Designing a nanobody against a DUF1617 family protein

The target is a DUF1617 family protein from Bacillaceae, or possibly one domain of it. The binding site is mostly helical, with a loop at one edge, and mixes charged side chains with nonpolar patches.

Target sequence: MFKIKNVYLKEAAELLFNLTLKGKQSRHRTKLVNIMSDRLKEVEEQRVKLAKEYSYVDEKGNPKEENGRFQIEDHVGFQNEVEELFNEHLVVEGEDNRIMLQTVADALLKTDEEFSGQEAQVYDYLCQQFEDAK

Starting nanobody: QVQLVESGGGLVQAGGSLRLSCAASGRISVNAVIGWFRQAPGKERDIVAAITWLRGDTYYADSVKGRFTISRDNAKNTVYLQMNSLKPEDTAVYYCNAKEFNFDAFYYEHSWGQGTQVTVSS

Nanobody numbering is sequential along the chain. All structures and outcomes here come from a prediction model, and none is a laboratory measurement. Each variant is made from the incumbent, the best design so far, and compared with it.

In the starting model, CDR1 lies against target A13, E14, F17 and S37, and CDR2 meets target F17, V33, N34 and D38. CDR3 covers target E44, R47 and V48 and reaches the loop at target G68 and R69.

What happens when CDR3 takes F101Y and Y107E together?

Prediction: The variant ranks far worse. In the incumbent, binder F101 packs against target E44, R47 and V48, and binder Y107 rests on target G68 and R69. One mutation adds a hydroxyl and the other trades a ring for an acid. The model cannot place the variant reliably, and the pair does not reveal which is responsible.

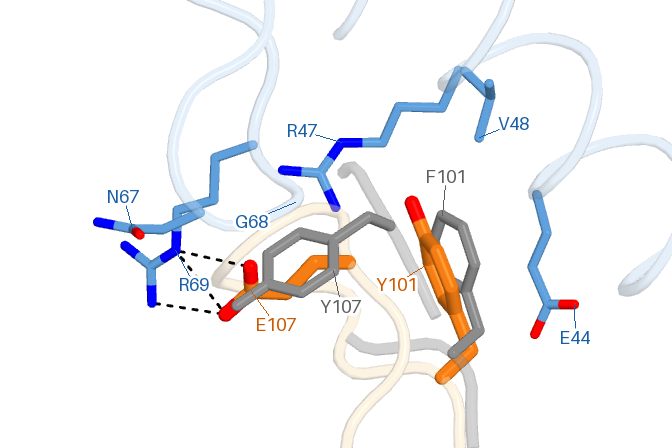
F101Y and Y107E near target E44, R47, V48, G68 and R69, with old side chains gray, new ones orange and target residues blue. These views use one predicted model apiece and draw its polar contacts as dashes; only those that persist from model to model count as bonds in the text.

How does F106M in CDR3 fare?

Prediction: It ranks about the same, so the incumbent stays. Methionine keeps the phenylalanine's contacts with target R47, A51 and F78 and also reaches target I72. An aromatic ring appears unnecessary here.

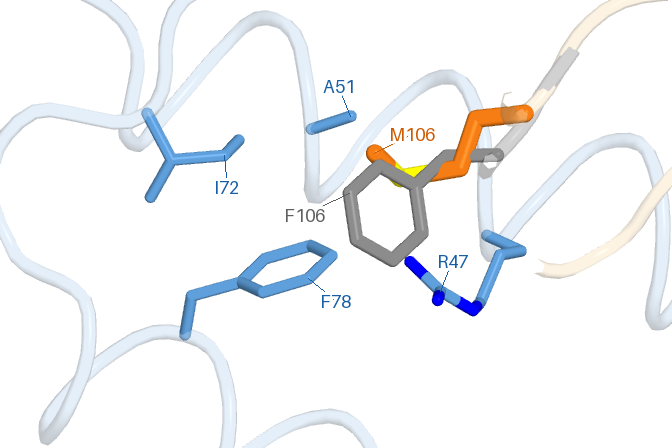
F106M with target R47, A51, I72 and F78.

What does R27K do in CDR1?

Prediction: It is predicted to be harmless, but gains nothing and is not kept. Lysine gives up the arginine's packing on target E14 and N18 while preserving the salt bridge to target E119. The charge may matter more than that packing.

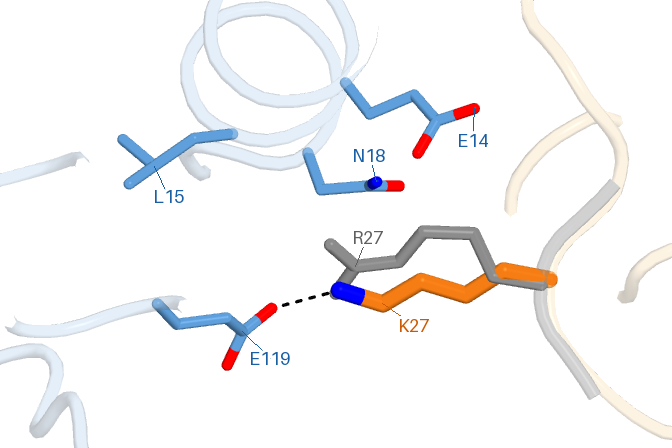
R27K with target E14, N18 and E119.

What comes of pairing N31I in CDR1 with A105K in CDR3?

Prediction: The pair is predicted to be very harmful. Binder N31 hydrogen-bonds to target S37 and E44, which an isoleucine side chain cannot do. Binder A105 touches target R69, where lysine would bring like charges together. Either could explain the absence of a dependable pose.

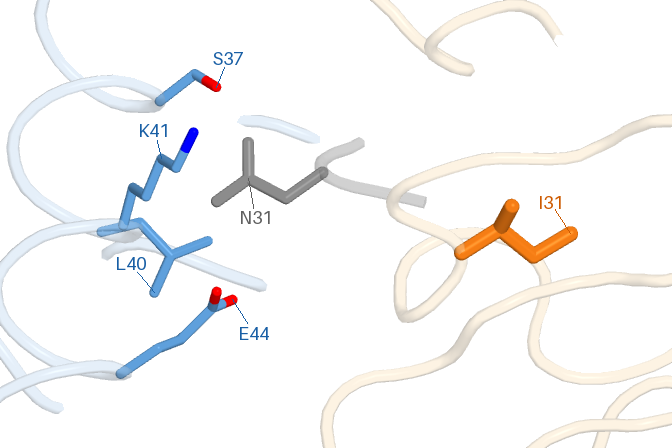
N31I, with the variant overlaid on the earlier pose, beside target S37, L40, K41 and E44.

How does R55Y in CDR2 compare?

Prediction: It ranks much lower. Tyrosine still packs on target N34, but the salt bridge to target D38 becomes a hydrogen bond, and binder N31 loses its hydrogen bond to target E44. A neutral donor seems a poor substitute for a positive charge here.

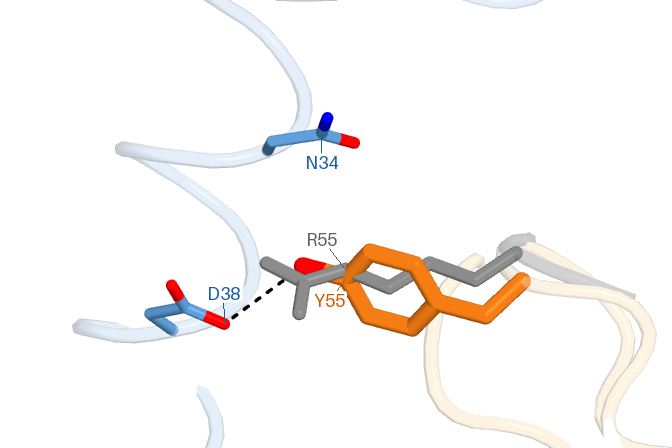
R55Y with target N34 and D38.

What does Y107E do on its own?

Prediction: The variant ranks worse. The tyrosine lay against target G68 and R69, whereas glutamate only grazes them and target V48. It forms no salt bridge with that arginine, so the packing seems to be lost without compensation. The drop is smaller than with F101Y included, which suggests that F101Y added harm.

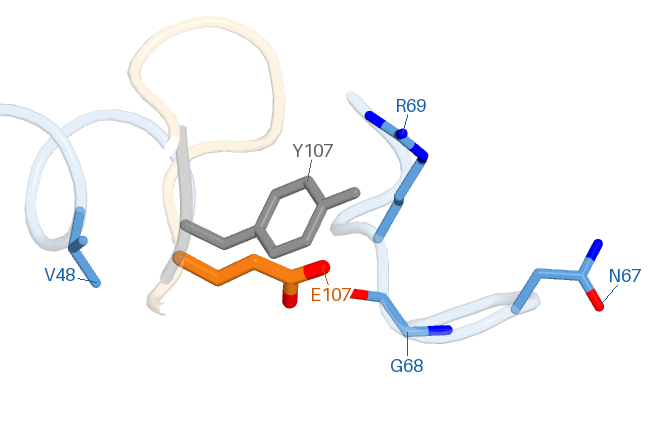
Y107E with target V48, G68 and R69.

What if R55N in CDR2 accompanies F101V in CDR3?

Prediction: This variant is far inferior by the score, with no trustworthy pose. Asparagine cannot form a salt bridge with target D38, and valine offers less surface than phenylalanine to target E44, R47 and V48. Their separate costs are unknown.

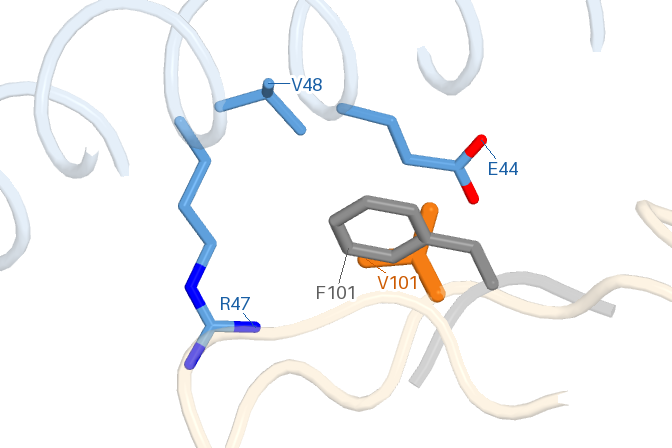
F101V with target E44, R47 and V48.

How does S29F in CDR1 fare alongside F101Y?

Prediction: The pair ranks far lower. Binder S29 only brushes target K10 and E14, and a ring there may not fit. Tyrosine at binder 101 must accommodate a hydroxyl near target E44, R47 and V48. With no settled pose, neither explanation can be checked.

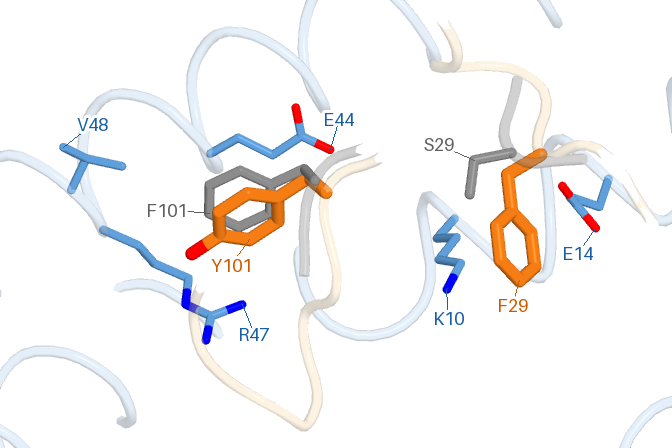
S29F and F101Y with target K10, E14, E44, R47 and V48.

What is the effect of V30T in CDR1?

Prediction: The variant is predicted to bind much worse. Binder V30 packs on target A13, E14 and F17, and its backbone hydrogen-bonds to that glutamate. Threonine has nearly the same shape, yet the model loses confidence in the pose. Replacing a methyl with a hydroxyl probably leaves a polar group in a spot suited to a nonpolar one.

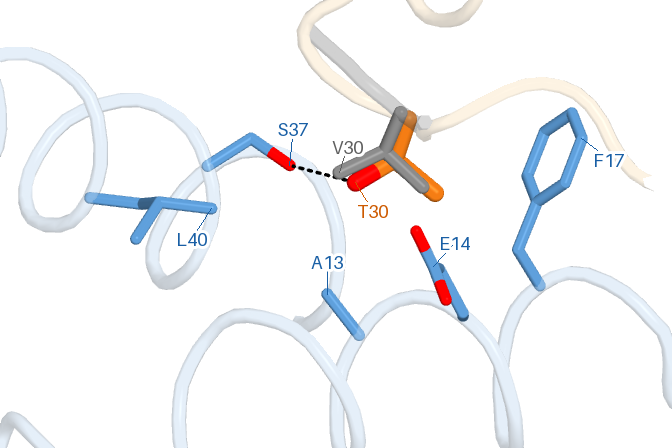
V30T with target A13, E14, F17 and L40.

What about I28F with V30S, both in CDR1?

Prediction: Together they rank far worse and yield no reliable pose. Binder I28 makes only glancing contact with target E14, while serine shrinks the side chain facing target A13 and F17 and makes it polar. This fits the threonine result, although I28F may contribute.

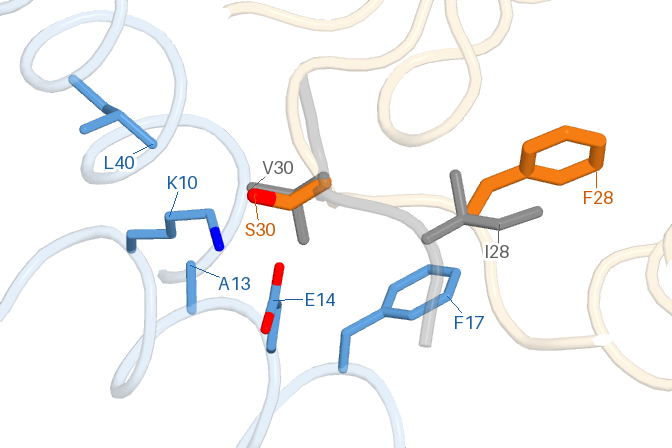
I28F and V30S with target K10, A13, E14 and F17.

How does F106D in CDR3 compare?

Prediction: It ranks better and becomes the incumbent. Phenylalanine packed on target R47, A51 and F78. Aspartate still touches target F78 and forms a salt bridge with target R47. Since methionine made little difference, pairing with the arginine's charge appears more useful than nonpolar packing here.

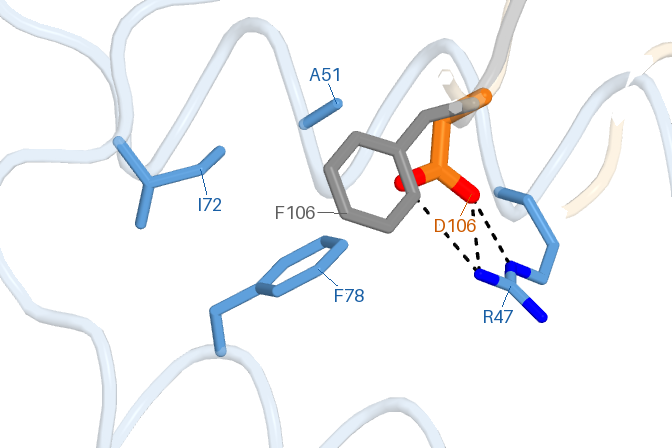
F106D with target R47, A51, I72 and F78.

With D106 in place, what does A105P in CDR3 do?

Prediction: It is predicted to be strongly harmful. The alanine rested on target R69, but the proline variant cannot be placed with confidence. Proline restricts the backbone and removes its amide hydrogen, which may disrupt the shape of CDR3.

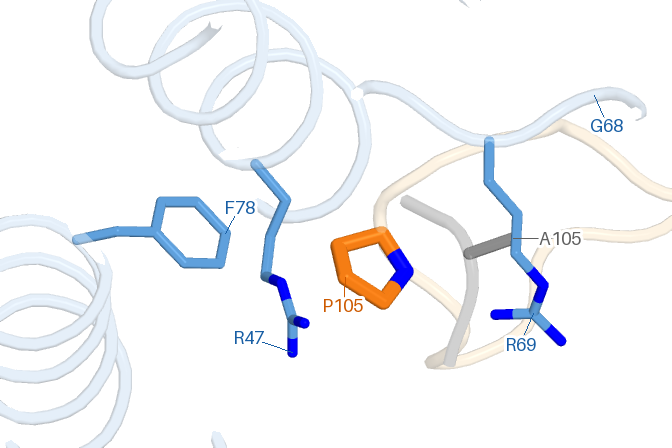
A105P, with the variant overlaid on the earlier pose, beside target R47, G68, R69 and F78.

What follows from L54F in CDR2 plus F101E in CDR3?

Prediction: The variant ranks much lower and has no dependable pose. Binder L54 sits against target F17 and V33, where a ring might be crowded. Glutamate at binder 101 would put a negative charge near target E44. Either or both could be at fault.

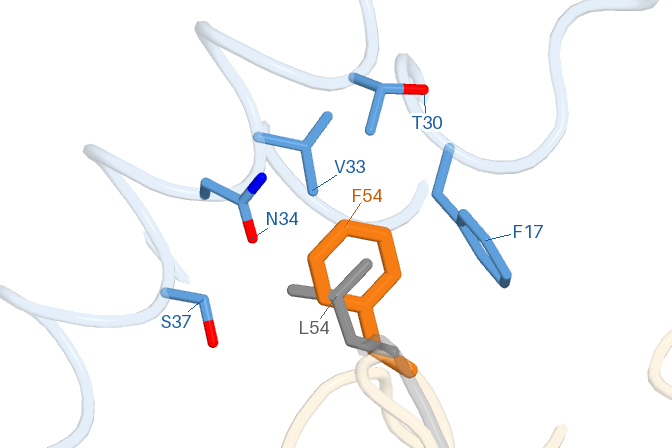
L54F with target F17, V33, N34 and S37.

How do R27S in CDR1 and D104L in CDR3 fare together?

Prediction: They are inferior by the score. Serine loses the arginine's packing on target E14 and its salt bridge to target E119. Binder 104 has no consistent target contact before or after. The lost bridge is the more visible explanation, but D104L could affect the loop itself.

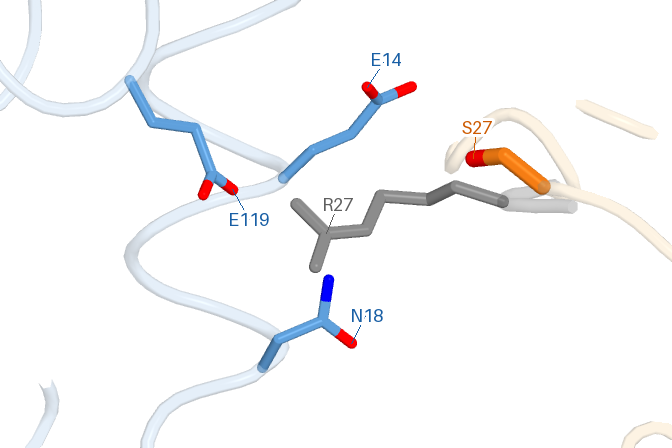
R27S with target E14, N18 and E119.

What happens with A105L and Y107R in CDR3?

Prediction: The variant ranks higher and becomes the incumbent, carrying both mutations with D106. Leucine packs on target R69, as alanine did. The tyrosine rested on target G68, whereas arginine packs on both G68 and F70, hydrogen-bonds to the G68 backbone and forms a salt bridge with target E65. These contacts offer a plausible reason, consistent with glutamate's poorer showing, but neither mutation is tested alone.

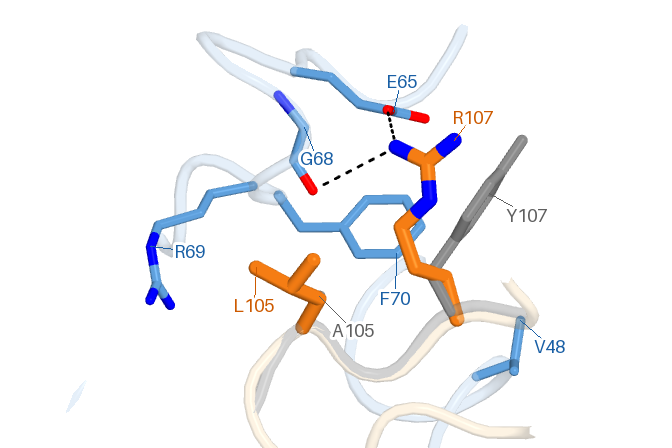
A105L and Y107R with target E65, G68, R69 and F70.

What is the effect of R27P in CDR1?

Prediction: It ranks far worse. The arginine packed on target N18 and paired with target E119, while proline holds no steady contact. The pose shifts, separating binder V30 from target F17 and binder R107 from target G68. Backbone restriction may compound the loss of charge.

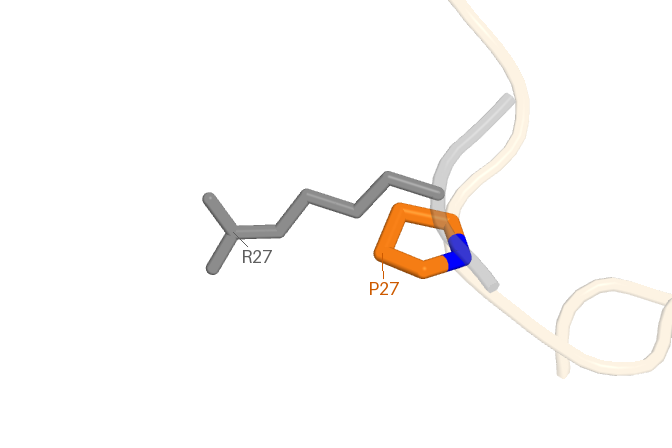
R27P, with the old binder overlaid on the new pose and no target residue near enough to draw.

How does F101Y fare with D106R, both in CDR3?

Prediction: The pair is predicted to bind far worse, and no reliable pose emerges. Binder D106 paired with target R47 and touched target A51, so arginine would replace attraction with repulsion. F101Y again alters the ring against target E44, R47 and V48, and the two effects cannot be separated.

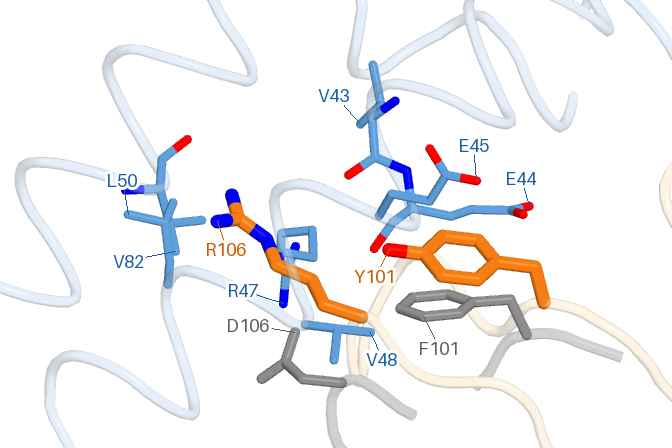
F101Y and D106R, with the variant overlaid on the earlier pose, near target E44, R47 and V48.

The best design carries A105L, F106D and Y107R. It ranks far better than the start, and its modelled interface is confident.

Final nanobody: QVQLVESGGGLVQAGGSLRLSCAASGRISVNAVIGWFRQAPGKERDIVAAITWLRGDTYYADSVKGRFTISRDNAKNTVYLQMNSLKPEDTAVYYCNAKEFNFDLDRYEHSWGQGTQVTVSS

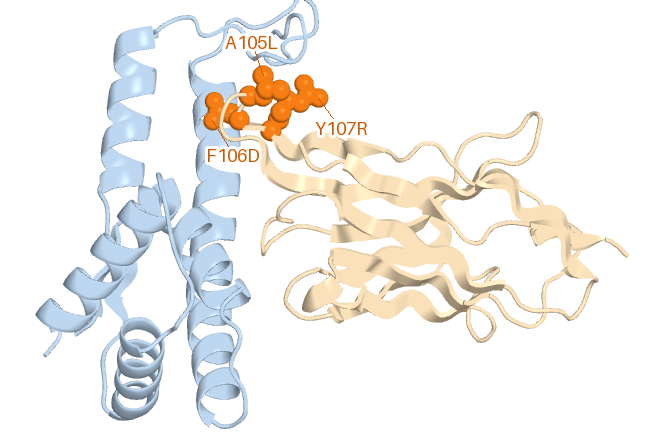
The final complex, with the target pale blue, the binder pale orange and side chains that differ from the start as orange spheres.

The predictions favor a binder that complements this target's charges: arginine or lysine at binder 27 for target E119, arginine at 55 for target D38, and aspartate at 106 for target R47. They also favor arginine at binder 107 for target E65, together with leucine at 105 against target R69.

Among the uncharged contacts, they favor nonpolar valine at binder 30 against target A13 and F17. Binder N31, L54 and F101 are best retained, though each is changed only alongside another mutation. Binder F103 against target R47 and F86, Y108 against target E44, and framework N74 against target F17 also support the modelled interface but are untested. The changes to avoid are polar side chains at binder 30, loss of positive charge at 27 or 55, glutamate at 107, and proline at 27 or 105.